Side-chain edits in a nanobody against a MurR/RpiR family regulator

The target was a MurR/RpiR family transcriptional regulator from Corynebacterium: MTDSAPLSAHITTRMPSLQPIEQRVAQAILEDMDFVLHATADQLAAKVGTSRTSVIRTAKALGYDGYQQLRVALTQEIAQRPTRRRVPIPPTSAA

The starting binder was a 113-residue nanobody (VHH): DVQLQASGGGSVQAGGSLRLSCVASQNISSFIMMGWYRQVPGSQRERVALIIGDWITYAGSVEGRFTISRDNAKNSIYLQMNNLKPEDSAVYYCRAYDGFSYWGQGTQVTVSS

The two are predicted to dock like this:
């Protein structure tokens, strides 16, 4: 069973059918996934300018059992991505 | 190692138009989101327009005047800015997001009254 589609895929697929405030929440999640990894529902709501209830409702509209489950999916998506280049560029490019 | 290069800024009279371009160093179909942000010195960077998959959104202050578009063949996104106002003056940045954020160096837009 391959129903472990990434959170980003759930967002892009369902975006047109979300209510306007839910679209703003989903947009904010994509804009800064690192922030959301460590943010409470209240903190995300404050960033968007909405209520905690709207954040929870958005997570449910995206197919999750709430904000915590959405963050679990976000964590899994980030962990499954290819390793990022984070080290200094090798000397061969400069010398 | 993703590079974004924004261009097309300049000075224009109020009511005028400009078209910004942002060219990526890789296929832009690989990004979850691309878009334009702007910043006035001393203020926070503000979202202007985003493409998320096939969904497009605009800041309320620019809706109806600005149009974001994408050309995958040229690895580019564009921002057509019509009916420019002095309030639109800012440094405009393009952004790409694939789980990690990449930012261009920005291009200055100055609108004179």
């Amino acid at each position: 069973m391959t129903d472990s589609a990434p959170l980003s895929a759930h967002i892009t697929t369902r975006m047109p059918s979300l209510q306007p405030i839910e679209q703003r929440v989903a947009q904010a999640i994509l804009e800064d996934m690192d922030f959301v990894l460590h943010a409470t529902a209240d903190q995300l709501a404050a960033k968007v300018g909405t209520s905690r209830t709207s954040v929870i409702r958005t997570a449910k509209a995206l197919g999750y059992d709430g904000y915590q489950q959405l963050r679990v999916a976000l964590t899994q998506e980030i962990a499954q991505r290819p390793t990022r280049r984070r080290v200094p560029i090798p000397p061969t490019s400069a010398a | 190692d993703v590079q974004l290069q924004a261009s097309g800024g300049g000075s224009v009279q109020a009511g005028g138009s400009l078209r910004l371009s942002c060219v990526a160093s890789q296929n832009i179909s690989s990004f979850i989101m691309m878009g334009w942000y702007r910043q006035v010195p001393g203020s926070q960077r503000e979202r202007v327009a985003l493409i998320i998959g096939d969904w497009i959104t605009y800041a309320g202050s620019v809706e109806g005047r600005f149009t974001i578009s994408r050309d995958n063949a040229k690895n580019s996104i564009y921002l057509q800015m019509n009916n420019l106002k002095p309030e639109d003056s800012a440094v405009y940045y393009c952004r790409a997001y694939d789980g990690f954020s990449y930012w261009g160096q920005g291009t200055q837009v100055t609108v004179s009254s």

Residues are numbered sequentially along each chain, not by an antibody scheme. All structures and binding outcomes described here were predicted computationally, not measured.

The starting design sat against a helical surface of the target. Binder Ile32 in CDR1, Ile52 and Trp55 in CDR2, and Tyr97 in CDR3 covered a patch that included target Met15, Leu30 and Met33. Nearby, target Glu31 lay against binder Leu50, formed a salt bridge with Arg47, and made hydrogen bonds with Tyr37 and, through its backbone, Arg95. Each step edited the best design so far, called the template.

Step 1. Ile52Val and Tyr97Trp were introduced together. Ile52 had touched target Met15, Gln27 and Leu30, and Tyr97 target Met33. The variant was predicted to associate with the target less readily than the template and was set aside. It had no reliable pose, so contacts could not show whether the shorter valine or the bulkier tryptophan was responsible.

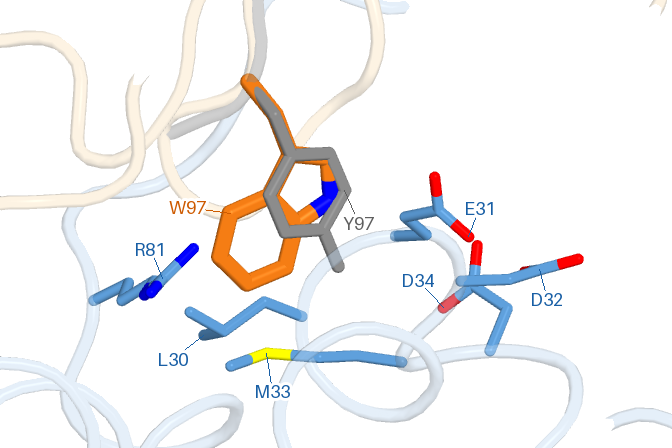
Tyr97Trp overlaid on the template pose, with the old side chain gray, the new one orange, and target residues, including Leu30 and Met33, blue. Throughout, dashed lines are the polar contacts of just the one model drawn; the text follows the consensus of the predictions, so the two can differ.

Step 2. Ile32Leu was paired with Arg95His. Ile32 had rested on target Ser8 and Leu30, while Arg95 had contacted target Glu31 and bonded to its backbone. Following these edits, predicted binding was impaired. The binder could not be placed with confidence. Histidine, shorter and mostly neutral, may have been a poor substitute beside a glutamate, although leucine's different branching could also have mattered.

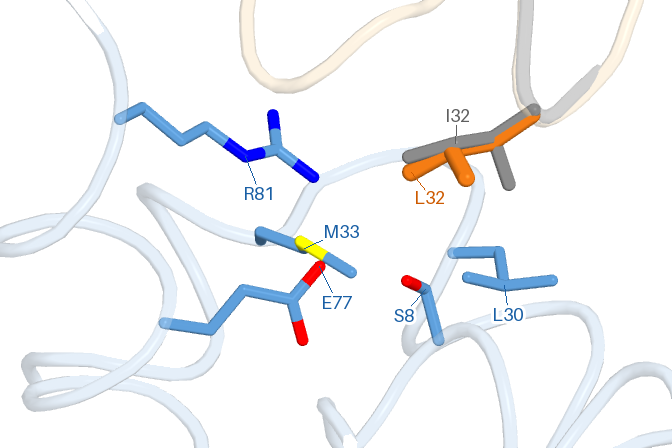
Ile32Leu overlaid on the template pose, near target Ser8, Leu30 and Met33.

Step 3. Ile52Lys and Asp98Asn replaced an isoleucine touching target Met15, Gln27 and Leu30 and an aspartate with no steady contact. The modelled interaction was weaker than the template's, and no dependable pose emerged. A charge against a largely nonpolar patch was a plausible cause, but this step did not separate the edits.

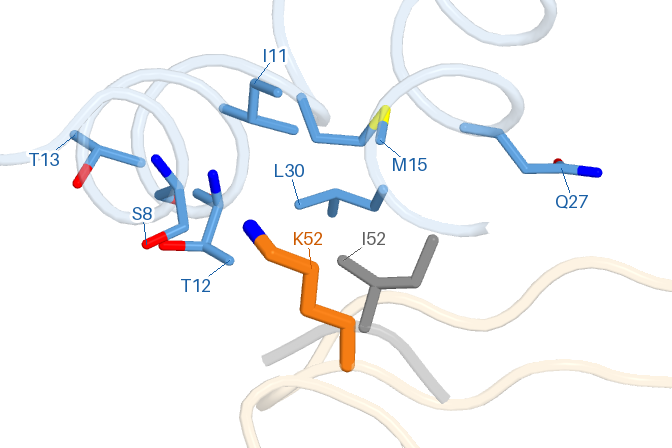
Ile52Lys overlaid on the template pose, near target Met15, Gln27 and Leu30.

Step 4. Tyr97Asn and Phe100Tyr both altered CDR3. Tyr97 had lain against target Met33, and Phe100 had only grazed target Arg81, Arg84 and Arg86. Predicted binding was greatly improved, and the variant became the template. Asn97 hydrogen-bonded to the backbone of target Leu30, and Tyr100 settled against Arg81 and Arg84 in a target loop. A small amide suits exposed backbone, and tyrosine often pairs well with arginine, so either edit or both could have produced the gain.

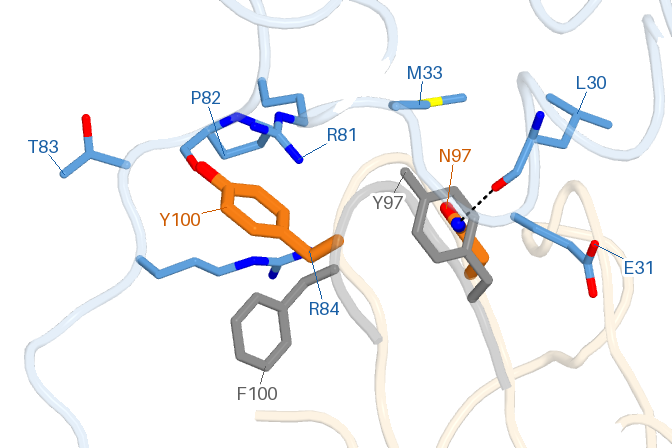
Tyr97Asn and Phe100Tyr with target Leu30, Met33, Arg81 and Arg84.

Step 5. Trp55Tyr changed the aromatic residue lying on target Met15 and Gln23. The edit was expected to leave the binder attached less tightly. Tyr55 kept both partners, while a backbone hydrogen bond to target Arg81 passed from binder Gly99 to Asp98. The smaller ring probably covered the methionine less fully.

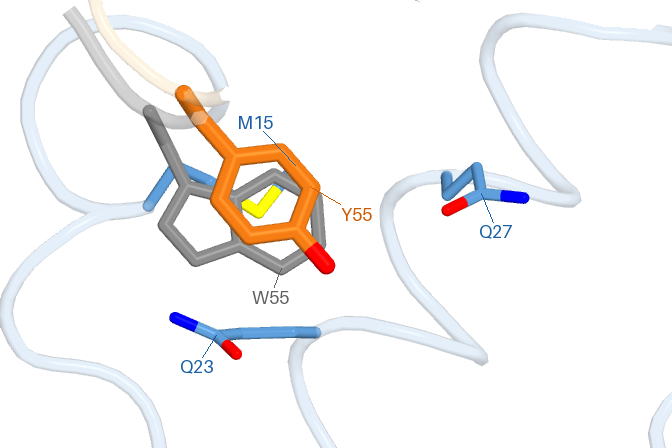
Trp55Tyr with target Met15, Gln23 and Gln27.

Step 6. Asp98Asn, now alone, removed a CDR3 charge that had no steady partner on the target. The variant was predicted to associate about as readily as the template, which was retained. Asn98 likewise made no lasting contact. This pointed to Ile52Lys as the likelier liability in step 3, although the template had since changed.

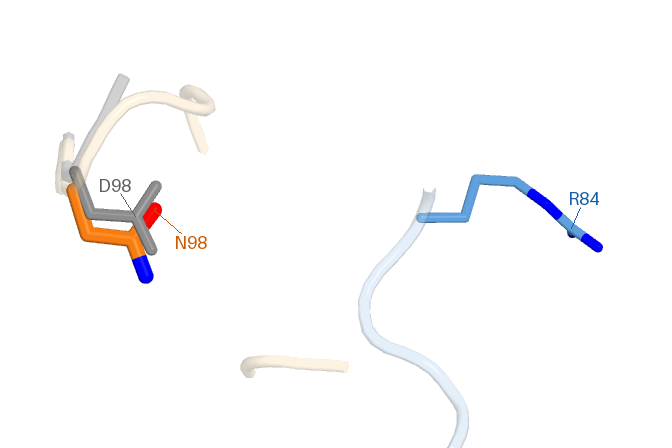
Asp98Asn with target Arg84.

Step 7. Gly99Pro was combined with Tyr102Lys. The Gly99 backbone had hydrogen-bonded to target Arg81, and Tyr102 had leaned on target Arg84. The modelled complex showed severely impaired binding and no reliable pose. Proline may have distorted the CDR3 backbone, and lysine may have been repelled by the arginine-rich loop; their effects could not be separated.

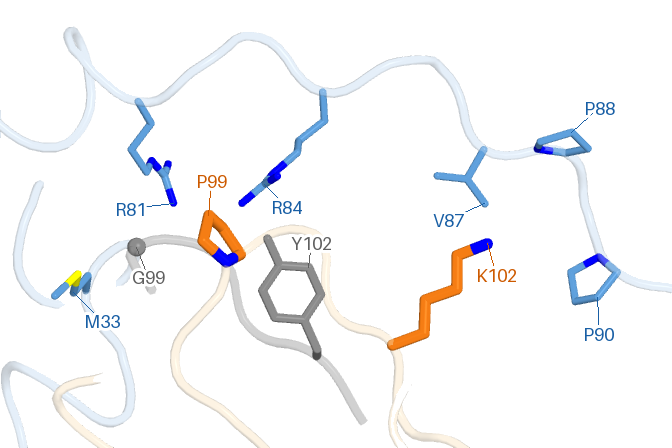
Gly99Pro and Tyr102Lys overlaid on the template pose, near target Arg81 and Arg84.

Step 8. Gly53Ser added a side chain where CDR2 had just brushed target Thr12. Carrying it, the binder formed a weaker predicted interaction than the template. Ser53 pressed against Thr12, but binder Met33 lost its contact with target Leu30. Even a small side chain may have nudged the binder out of its close fit.

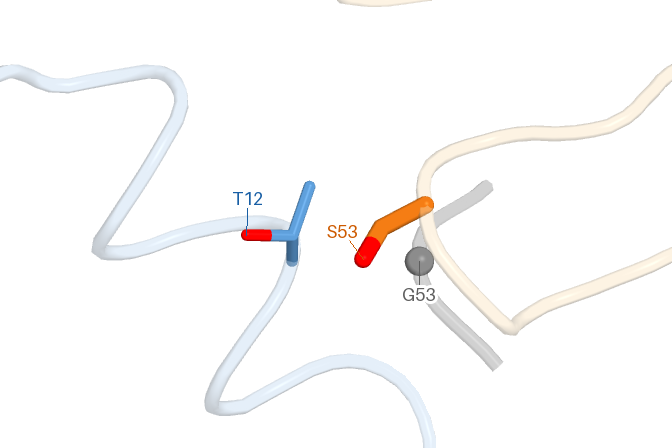
Gly53Ser with target Thr12.

Step 9. Tyr100Gly removed the ring that lay against target Arg81 and Arg84. When it was introduced, computed binding was weakened. Gly100 held no steady contact, suggesting that the ring's packing against the arginines had been useful, though added loop flexibility could also have contributed.

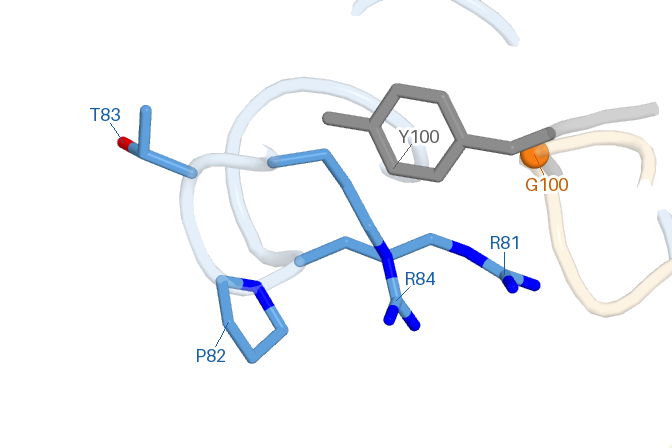
Tyr100Gly with target Arg81, Pro82, Thr83 and Arg84.

Step 10. Ile32Phe enlarged the CDR1 residue touching target Ser8 and Leu30. The binder was predicted to bind more tightly, and the edit was carried into the template. Phe32 kept both contacts and also reached target Met33. Elsewhere, binder Tyr100 gained contact with target Pro82, while Ile52 parted from target Leu30. The larger ring probably filled the hydrophobic patch more completely.

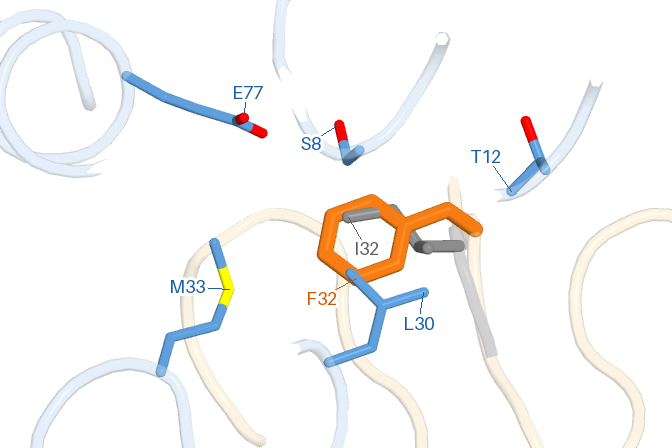
Ile32Phe with target Ser8, Leu30 and Met33.

Step 11. Gly99Ser altered the residue whose backbone bonded to target Arg81. Predicted association was about the same, and the edit was not kept. Ser99 preserved the bond and also rested against Arg81, and binder Ile52 regained target Leu30. The position evidently had room for a side chain, but the extra contacts brought no clear benefit.

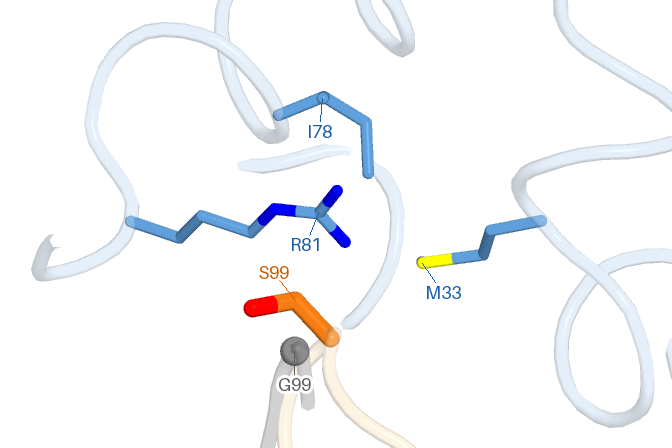
Gly99Ser with target Met33, Ile78 and Arg81.

Step 12. Trp55Gln put a flexible amide in place of the indole on target Met15 and Gln23. Following this edit, predicted binding was sharply impaired, and the binder's position became uncertain. Together with the milder loss for tyrosine, this suggested that the site depended on a broad aromatic face.

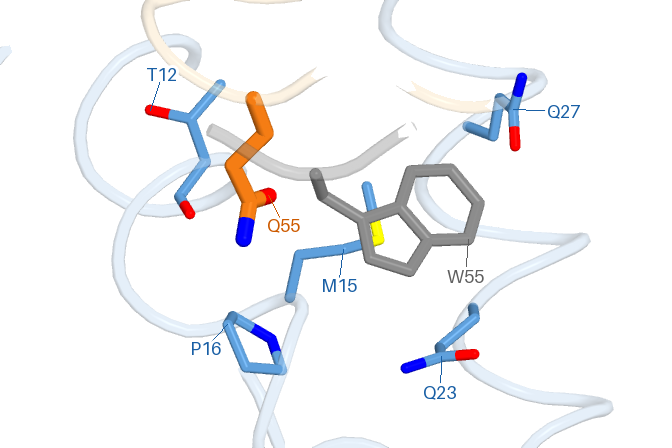
Trp55Gln with target Met15, Pro16 and Gln23.

Step 13. Gly53Asn replaced the glycine that lightly touched target Thr12. The computed interaction was far weaker than the template's. Asn53 contacted Thr12 and binder Ile52 regained target Leu30, so the contacts alone did not explain the loss. Since serine had also been unfavorable, the position may have needed glycine's small size or its backbone freedom.

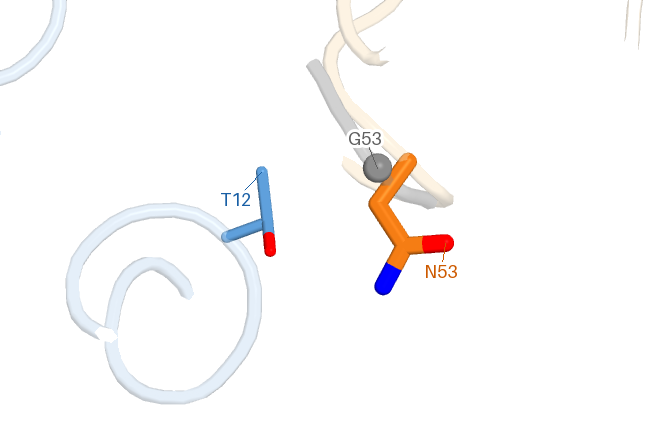
Gly53Asn with target Thr12.

Step 14. Trp55Tyr was repeated on the Phe32 template, where the tryptophan still covered target Met15 and Gln23. Predicted binding was again weakened. Tyr55 touched the same residues, and binder Asp98 gained a salt bridge with target Arg84, which apparently did not make up for the smaller aromatic surface.

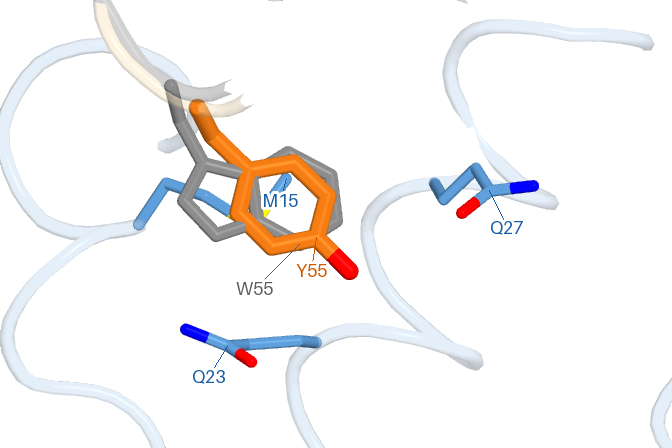
Trp55Tyr beside target Met15, Gln23 and Gln27.

Step 15. Gly99Trp placed a bulky ring on the residue bonded through its backbone to target Arg81. The binder was expected to bind about as tightly as before, and the template stayed. Trp99 hydrogen-bonded to target Glu77 and lay against it, Ile78, Arg81 and Pro82. Binder Ile52 and Asp98 also gained contacts, whereas binder Met33, Leu50 and Tyr100 lost packing with target Leu30, Glu31 and Pro82, respectively. The gains and losses may have cancelled.

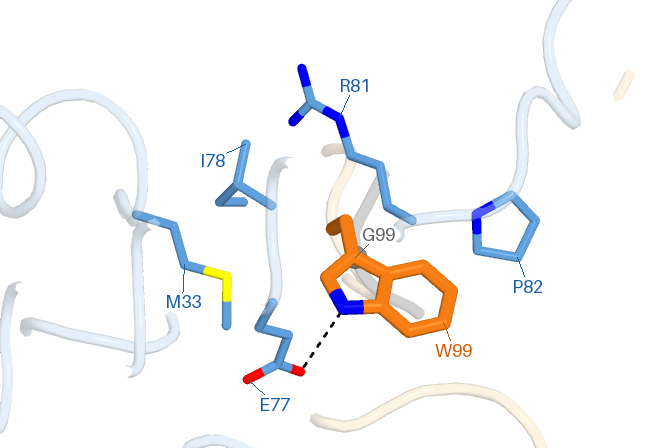
Gly99Trp with target Glu77, Ile78, Arg81 and Pro82.

Step 16. Met33Asp and Tyr100Gln were made together. Binder Met33 had touched target Leu30 and Glu31; Tyr100 had lain along target Arg81, Pro82 and Arg84 and bonded to the Pro82 backbone. The variant was predicted to associate much less readily and had no dependable pose. Likely causes were a negative charge beside Glu31, loss of the ring, or both.

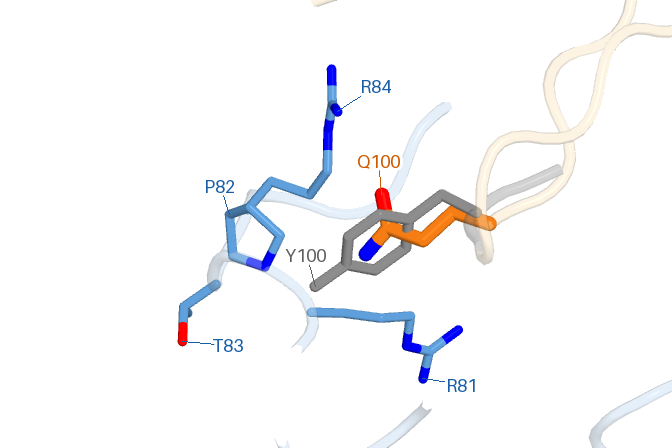
Tyr100Gln overlaid on the template pose, near target Arg81, Pro82 and Arg84.

Step 17. Leu50Glu accompanied Gly53Asn. Leu50 had contacted target Gln27 and Glu31, and Gly53 had skimmed target Thr12. Modelled binding was greatly impaired, with no reliable placement. Glu50 might have repelled Glu31, but Gly53Asn alone had already caused a large loss, so the glutamate's share was unknown.

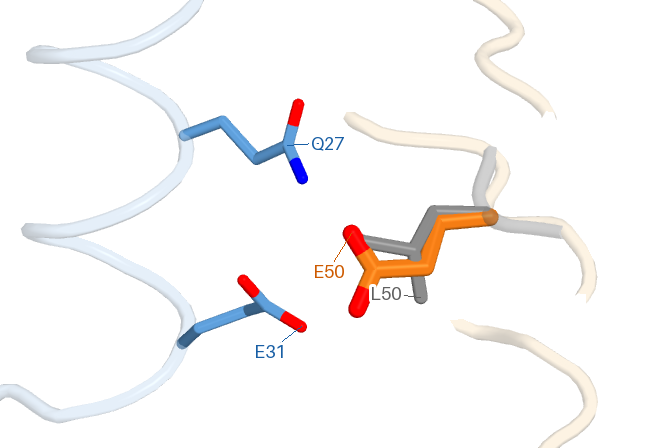
Leu50Glu overlaid on the template pose, near target Gln27 and Glu31.

Step 18. Asn97Lys replaced the amide bonded to the backbone of target Leu30. The predicted interaction roughly matched the template's, and the edit was not adopted. Lys97 lay against target Leu30 and Met33, and binder Ile52 regained Leu30. Packing by lysine's long hydrocarbon stem may have compensated for the lost hydrogen bond.

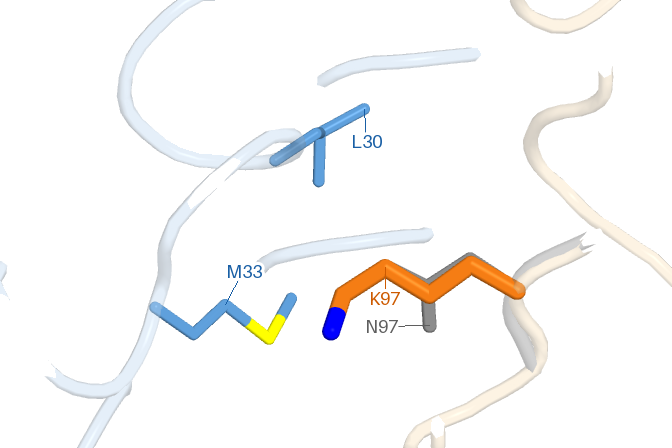
Asn97Lys with target Leu30 and Met33.

Step 19. Leu50Thr shortened the side chain resting on target Gln27 and Glu31. With this edit, predicted binding was weakened. Thr50 scarcely reached either residue. Target Glu31 lost its salt bridge with binder Arg47, though it gained one with Arg95 and packed against Tyr37. Leucine probably both filled space and supported a more favorable arrangement around the glutamate.

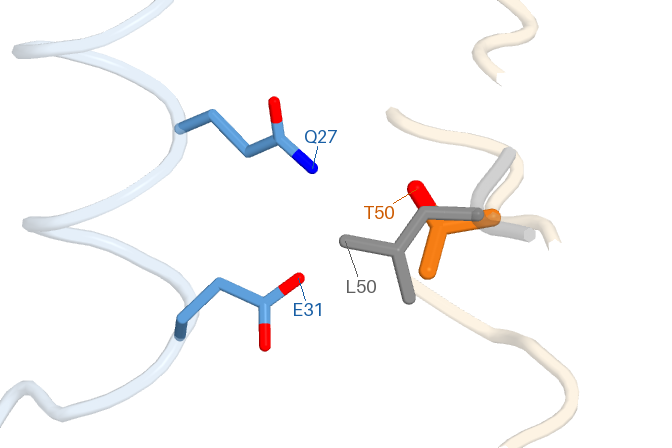
Leu50Thr with target Gln27 and Glu31.

The best design came from step 10, carried Ile32Phe, Tyr97Asn and Phe100Tyr, and was predicted to bind far better than the starting nanobody, with a confidently modelled interface: DVQLQASGGGSVQAGGSLRLSCVASQNISSFFMMGWYRQVPGSQRERVALIIGDWITYAGSVEGRFTISRDNAKNSIYLQMNNLKPEDSAVYYCRANDGYSYWGQGTQVTVSS

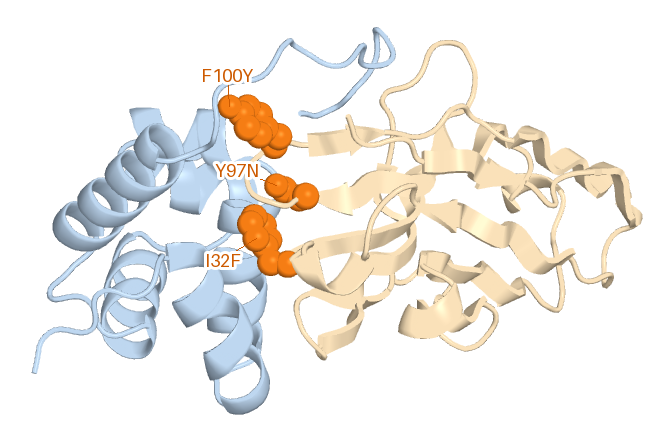
The final complex, with the target pale blue, the binder pale orange, and the Ile32Phe, Tyr97Asn and Phe100Tyr side chains as orange spheres.

Overall, the predictions favored large aromatic side chains on the target's helical patch: phenylalanine at binder position 32 against target Ser8, Leu30 and Met33, and tryptophan at 55 against target Met15 and Gln23. They also favored leucine at 50 beside target Glu31, whose polar partners on the binder were Tyr37, Arg47 and Arg95. Along the target loop, the best design placed Tyr100 and Tyr102 against arginine side chains, bonded the Gly99 backbone to Arg81, and rested Trp103 on Ile89. Evidence for keeping binder Met33, Ile52, Arg95 and Tyr102 came only from paired edits, and Tyr37, Arg47 and Trp103 were never varied.

Lysine at 97, asparagine at 98, and serine or tryptophan at 99 were tolerated without predicted gain, even where they added contacts. The predictions disfavored side chains at 53 and smaller replacements at 50, 55 and 100. Less certainly, they disfavored proline at 99, charge on the hydrophobic patch, acidic residues near target Glu31, and lysine facing target Arg84.